User: What stands out at this site on the aerobactin siderophore biosynthesis IucA/IucC-like C-terminal domain-containing protein?
Target: MRPEWVERELLDFGVHITNGPMTSDRTLAALFSEAAVMRLLEAEKEAMHAPNLAVAASMFSKRYAYLAVSSSLYLMTLYDGVYQFPPAACAFREDRKIEMDEAACSFVPLEGDRHEWREKVVRELFTECVTPLLDVLNRTSKLSYRILWENVAVRINSLYRSMMREAEEPAVKQRVREDYLYLKQAAGDVFGAQQNPFQHSLNLDDSLLETSNRKTCCMYYKLEKKSESLDYCLVCPLEKKKGTACS
Starting nanobody, numbered sequentially: EVQLQASGGGFVQPGGSLRLSCAASGATFSLLAAGWFRQAPGKEREFVSAISWSDSNKHYYADSVKGRFTISRDNSKNTVYLQMNSLRAEDTATYYCAWDADGNLESDVDYWGQGTQVTVSS

This is the structural model for those sequences.
């Protein structure tokens, strides 16, 4: 039964399901330790010629959000299902992709009330797989939580804008909108936080096709241009070569 | 499977123009940054141009092509383009498109297209 379509969708996000021994010992569970994250960040810093560990942490968190958050939310919203990311059975590869042990992971379709199911999916994703890693990145690199959560928010905004633009059926468009609003309005404990970290940074307008005309989030980032990770979050492929494109 | 098809290469005289395109098939290419690289025989692959993912207006060019080349994308067709004007002999190379979720097109790239040959000669 398993679903070749799920494997194909995950592969498009850089998430590989393996049915043999994992090739990497950088399990997500191992990366919840400061020593393991420090080693990863030093390697990433060297590979990308980053000026410090905070920049490396920003780039890693942005990559991880694409691999784990965008892929999971894509399945949740478009396919009413979840592919679980048990931290001990998932590993970050040296080519900056995730591999998953097929024996420990499975696709679980929607069961029961969708509102309750959605909260469970989002809570498990963030409290088990995302927030613990952001906590370790903050402690090891000193990169602020605001920047770490913004790296996640940028991925969510891009994903939901893309899904809204490509959706053709009214029911799918409605689900895309409802799930985006849920992420923006959910209680902070769903994300393992005191306050919802996305309240201001999920800034698509009501159509989900454009950012809000107020641009309050963009103005805060301009006032925070001392934060170089914001420039990297906007995906400037030459930022390191130019060094100043996003200063 | 992600499949990238580059086209538009060919033979052209100096001063001429070519337009390269690279179409992707796959679910999420609007979420990726895109770029063009080239490799002349006996040389290492070098950066030509990049465009950020669809929510940004950022475009980047190597100094050697700035003002002559223009990158663009059409997300409804999952396609990136490179308009090459005022071509010179030193532009002769195999051109590759690239797509990457991080926009870090200087190191590991998520997807490479097959190359298309551009030859500029009198």
């Amino acid at each position: 039964m398993r679903p070749e379509w799920v494997e194909r969708e995950l592969l498009d996000f850089g998430v590989h399901i393996t049915n043999g021994p994992m090739t990497s010992d950088r399990t997500l569970a191992a990366l919840f330790s400061e020593a393991a994250v420090m080693r990863l960040l030093e390697a990433e810093k060297e590979a990308m010629h980053a000026p410090n560990l905070a920049v490396a942490a920003s780039m890693f968190s942005k990559r991880y959000a694409y691999l784990a958050v965008s892929s999971s939310l894509y399945l949740m919203t478009l396919y009413d299902g979840v592919y679980q990311f048990p931290p001990a059975a998932c590993a970050f590869r040296e080519d900056r992709k995730i591999e998953m042990d097929e024996a420990a992971c499975s696709f679980v379709p929607l069961e029961g009330d969708r509102h309750e199911w959605r909260e469970k999916v989002v809570r498990e994703l963030f409290t088990e797989c995302v927030t613990p890693l952001l906590d370790v990145l903050n402690r090891t690199s000193k990169l602020s939580y605001r920047i770490l959560w913004e790296n996640v928010a940028v991925r969510i905004n891009s994903l939901y804008r893309s899904m809204m633009r490509e959706a053709e059926e009214p029911a799918v468009k409605q689900r895309v909108r409802e799930d985006y609003l849920y992420l923006k309005q959910a209680a902070g404990d769903v994300f393992g936080a005191q306050q919802n970290p996305f309240q201001h940074s999920l800034n698509l307008d009501d159509s989900l096709l454009e950012t809000s005309n107020r641009k309050t989030c963009c103005m805060y980032y301009k006032l925070e241009k001392k934060s170089e990770s914001l420039d990297y979050c906007l995906v400037c492929p030459l930022e390191k070569k130019k060094g100043t494109a996003c200063s | 499977e992600v499949q990238l098809q580059a086209s538009g290469g060919g033979f052209v005289q100096p001063g001429g123009s070519l337009r390269l395109s690279c179409a992707a098939s796959g679910a999420t290419f609007s979420l990726l940054a895109a770029g063009w690289f080239r490799q002349a025989p006996g040389k290492e692959r070098e950066f030509v141009s990049a465009i950020s993912w669809s929510d940004s207006n950022k475009h980047y060019y190597a100094d050697s092509v700035k003002g002559r080349f223009t990158i663009s994308r059409d997300n409804s067709k999952n396609t990136v383009y490179l308009q090459m004007n005022s071509l010179r002999a030193e532009d002769t190379a195999t051109y590759y498109c690239a797509w990457d979720a991080d926009g870090n097109l200087e190191s590991d790239v998520d997807y490479w297209g097959q190359g298309t040959q551009v030859t500029v000669s009198s």

Reply: The target's R63, a helical arginine that forms salt bridges with the binder's CDR3. Every structure and binding effect here is computed; no binder has been made or tested.

User: Binder A101, in CDR3, rests against target Y66 and hydrogen-bonds to R155 through its backbone. Is A101I worth it?

Reply: Probably, yes: a large gain is predicted. Isoleucine keeps both contacts and reaches R63, likely filling space that alanine leaves empty. This becomes the current lead.

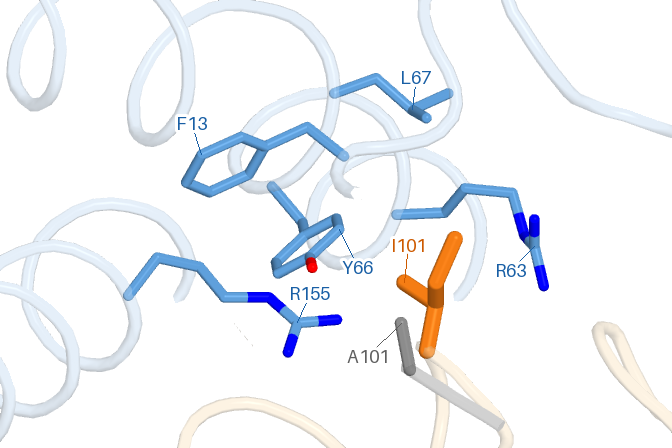
A101I beside target R63, Y66 and R155, with the old side chain gray, the new one orange and target residues blue. Throughout, dashed lines are the polar contacts of just the one model drawn; some don't hold up in repeat predictions, and the text doesn't count them.

User: In CDR3, E106 lies along target K225, K226, S227 and L230, while S107 has no steady partner. With E106R+S107A, gain, loss or no real change?

Reply: No real change is predicted. Arginine touches S229 instead and alanine stays free, so the glutamate's contacts seem dispensable.

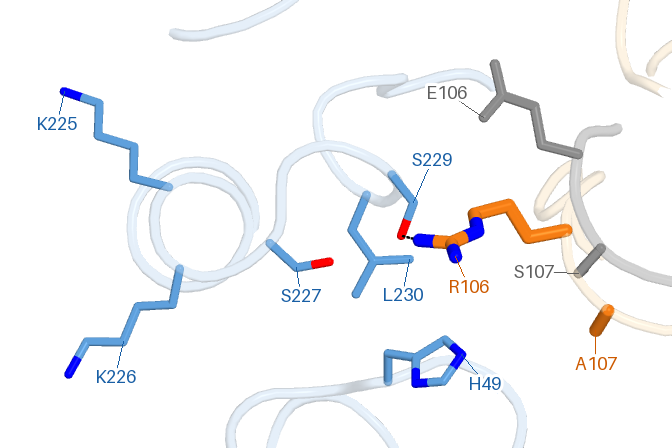
E106R+S107A near target K226, S227, S229 and L230.

User: A27 in CDR1 grazes target D12 and Y74; S56 in CDR2 makes no lasting contact. Would A27I+S56Y lose grip?

Reply: Yes, its predicted grip loosens sharply, and no reliable pose emerges. Either larger side chain might crowd the interface.

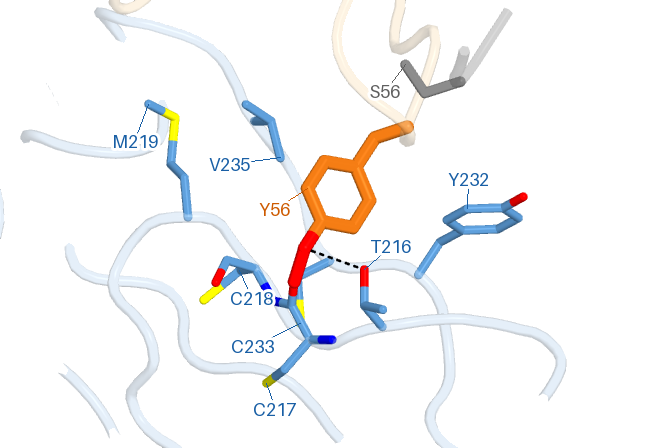
S56Y near target C217, C218 and Y232.

User: Is S56G+E106R worthwhile, changing that free serine and the glutamate beside the target's K226?

Reply: Not for binding; no change is expected. Neither new residue holds a steady contact, again suggesting little depends on the old ones.

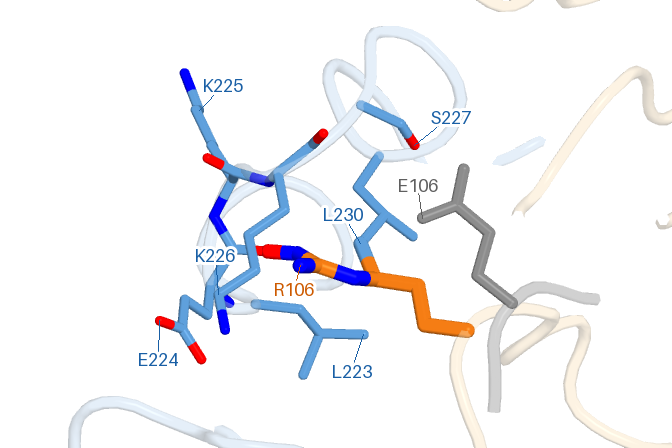
E106R near target K225, K226 and L230.

User: K58 in CDR2 touches target L234, hydrogen-bonds to C236's backbone and pairs with E239. Add K58T+E106R, again replacing the glutamate near K226: gain or loss?

Reply: Neither, by prediction. Threonine only brushes E239 and K240, and arginine brushes K226. The lysine's salt bridge apparently contributes little.

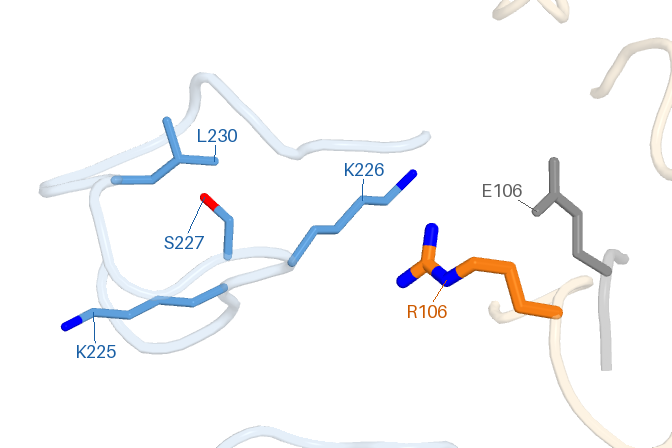
E106R beside target K226, S227 and L230.

User: N104 in CDR3 contacts target Y220, and E106 still lies by K226. Would N104I+E106R loosen the grip?

Reply: No, the modelled grip tightens, making this the current lead. The pose shifts: I104 has no steady partner, while R106 pairs with target E44 and lies against A47, M48 and the like-charged R96. Since E106R brings no gain in the earlier mutants, N104I may enable this arrangement, but it is never tried alone.

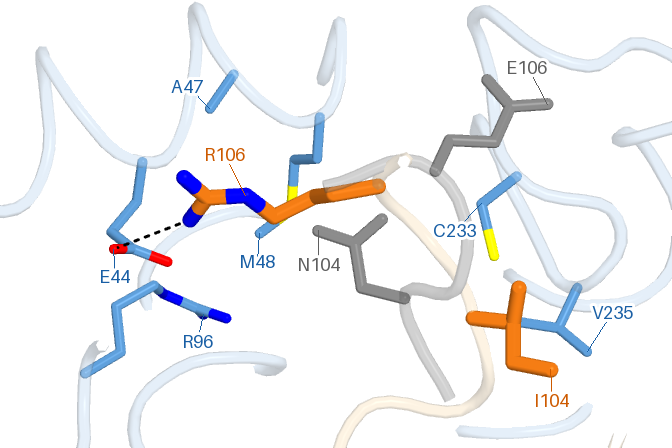
N104I+E106R near target E44, M48 and R96, with the old binder laid onto the new pose.

User: Binder K58 now forms a salt bridge with target E224. Is K58R worth making?

Reply: Not for affinity, which is predicted to hold steady. The pose moves and arginine settles against L234, so the E224 pairing looks optional too.

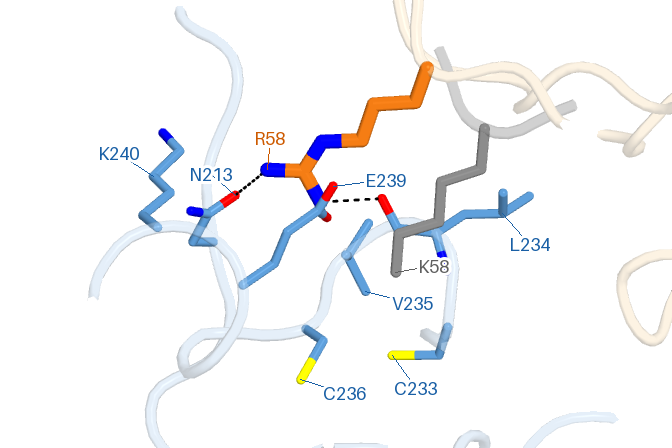
K58R near target L234, V235 and E239.

User: K58 still pairs with E224. D110 in CDR3 pairs with target R63 and contacts K97. What does K58R+D110L do?

Reply: A large loss is predicted. In a shifted pose, R58 reaches N213, L234 and E239. L110 touches R63 and Y66 and keeps a backbone hydrogen bond to K97, but cannot form a salt bridge. Binder D102 also loses its bridges to R63 and R96. K58R alone is neutral, so the likely cause is removing an acid from this basic patch.

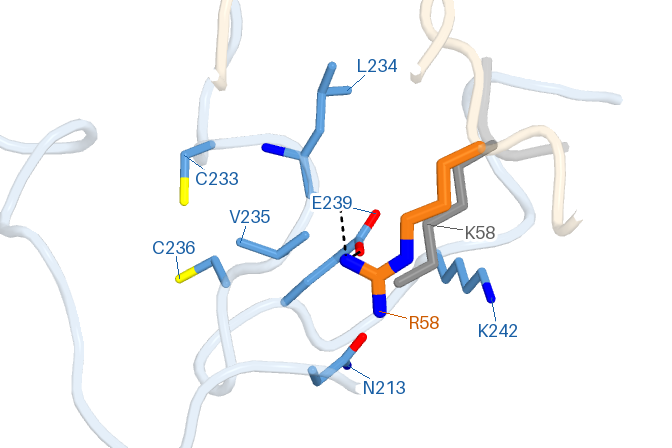
K58R near target N213, L234 and E239, with the old binder laid onto the new pose.

User: S54 in CDR2 skims target R165, and L105 in CDR3 sits against M59 and C236. Would S54G+L105Y weaken the hold?

Reply: No, a firmer hold is predicted, and this becomes the current lead. With the pose adjusting, G54 skims S158, Y105 contacts M48, M59 and L234, and binder D102 regains an earlier salt bridge to R155. The ring plausibly suits that nonpolar surface, though the glycine may share the credit.

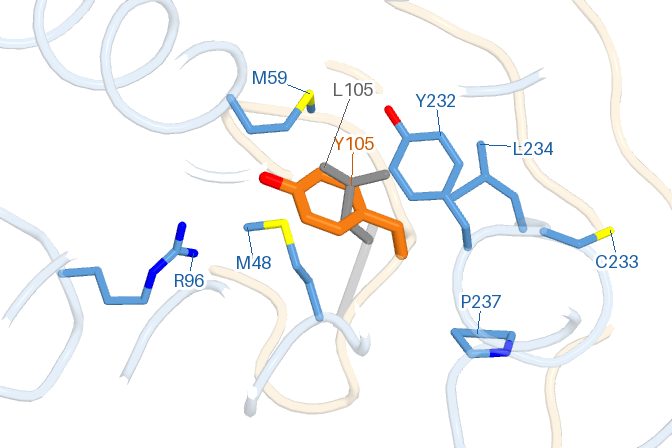
L105Y among target M48, M59 and L234.

User: Binder A27 just reaches target D12, while R106 pairs with E44 and touches M48 and R96. Is A27Y+R106H worth it?

Reply: Probably not; binding is predicted to fall steeply, with no dependable pose. Shorter, mostly uncharged histidine could forfeit the E44 pairing, or tyrosine could crowd position 27, as isoleucine might. The two effects cannot be separated.

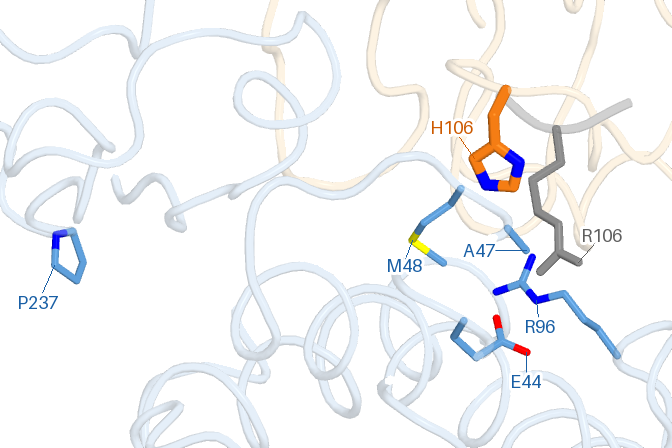
R106H near target E44, M48 and R96.

User: Binder K58 has no steady partner in the current lead. With K58T, gain, loss or neither?

Reply: Neither is expected. The pose shifts, but threonine also stays free, consistent with a tolerant position.

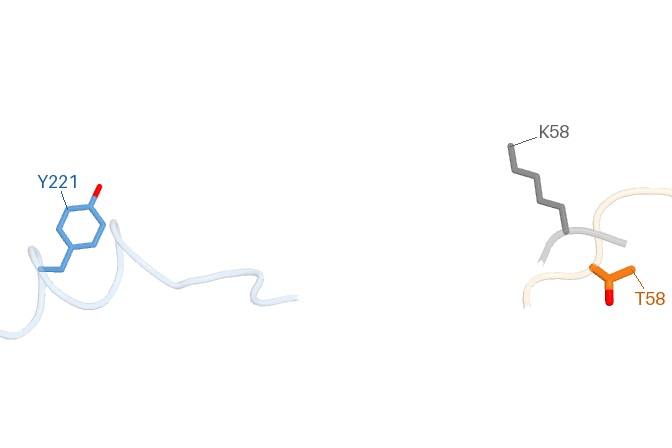
K58T with target Y221.

User: S30 in CDR1 hydrogen-bonds to target S162, and D102 in CDR3 pairs with R63, R96 and R155. Would S30N+D102Y lose grip?

Reply: Yes, severely in the prediction, which yields no trustworthy pose. Replacing the acid among those arginines with a bulky neutral ring is the likelier cause, although asparagine could also disturb the S162 bond.

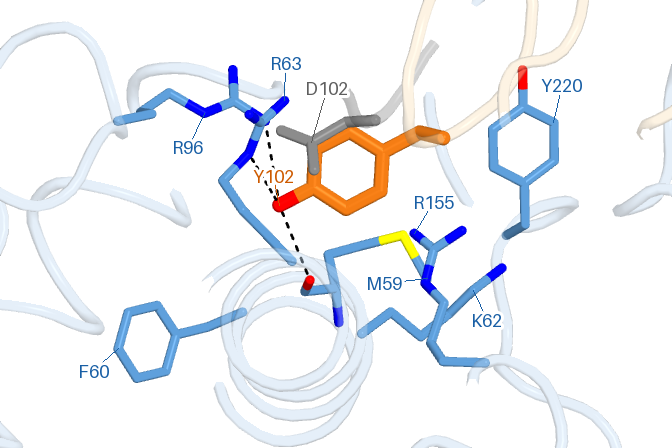
D102Y among target R63, R96 and R155.

User: Binder S107 still lacks a steady contact. Is S107A useful by itself?

Reply: Not for binding; no change is predicted. Alanine makes no steady contact either, so the hydroxyl seems unneeded.

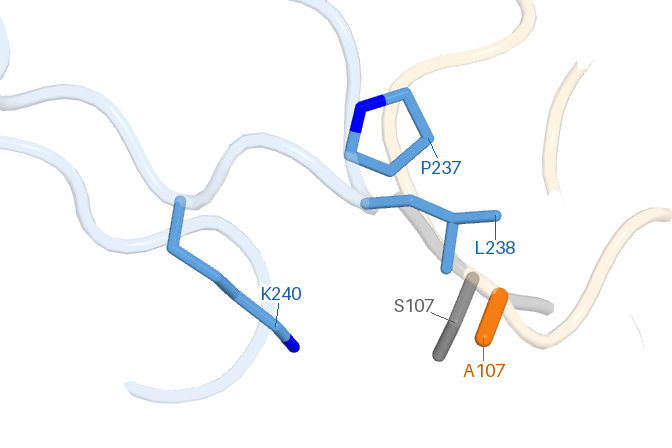
S107A near target P237, L238 and K240.

User: Binder S30 bonds to target S162, and Y105 lies against M48, M59 and L234. With S30D+Y105D, gain or loss?

Reply: A heavy predicted loss, without a credible pose. Aspartate at 105 would put charge against a greasy surface. However, both mutants that alter S30 fare badly, so that substitution may matter too.

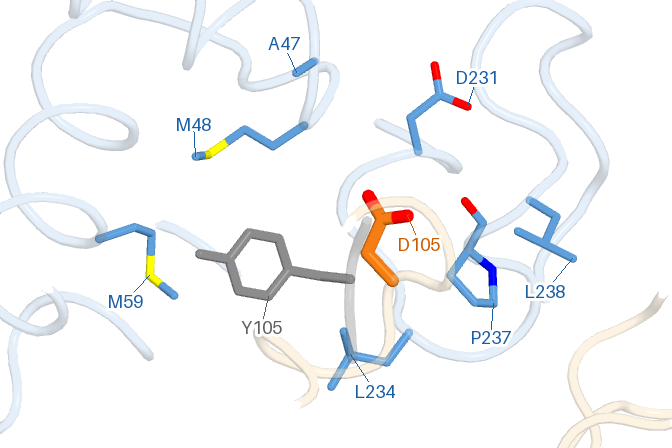
Y105D near target M48, M59 and L234, with the mutant laid onto the earlier design's pose.

User: Which design comes out best overall?

Reply: The one carrying S54G+A101I+N104I+L105Y+E106R. It is predicted to bind far better than the starting nanobody, with a confidently modelled interface.
Final sequence: EVQLQASGGGFVQPGGSLRLSCAASGATFSLLAAGWFRQAPGKEREFVSAISWGDSNKHYYADSVKGRFTISRDNSKNTVYLQMNSLRAEDTATYYCAWDIDGIYRSDVDYWGQGTQVTVSS

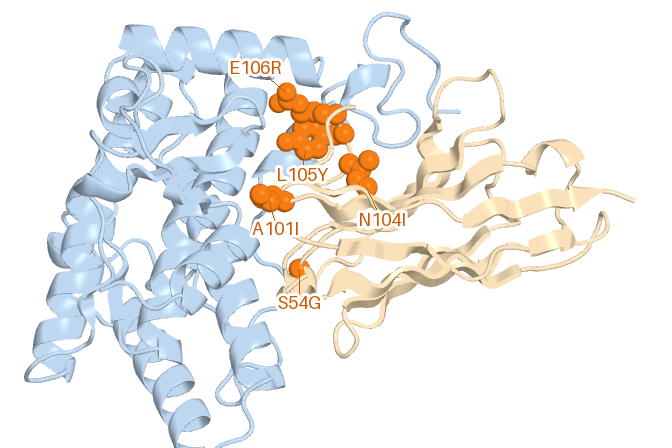
The final complex, target pale blue and binder pale orange, with side chains that differ from the start as orange spheres.

User: So what does this target want from a binder?

Reply: The predictions favor a CDR3 that combines acids with nonpolar bulk. Binder D102 and D110 meet the target's basic patch of R63, R96, K97 and R155. Isoleucine at 101, the only gain traced to a single substitution, fits against target R63, Y66 and L67. Tyrosine at 105 covers M48, M59 and L234, and arginine at 106 reaches E44, though each gain comes with a companion substitution, S54G and N104I respectively.

Around this core, binder L31 and L32 lie against target Y66, W53 rests on V154, R155 and S158, D55 pairs with R161, and S30 bonds to S162. Binder positions 58 and 107 tolerate the changes tried.

The predictions argue against removing either CDR3 acid, most clearly D110. Bulk at 27 or 56, replacing S30, aspartate at 105 and histidine at 106 also warrant caution, although each appears only in double mutants.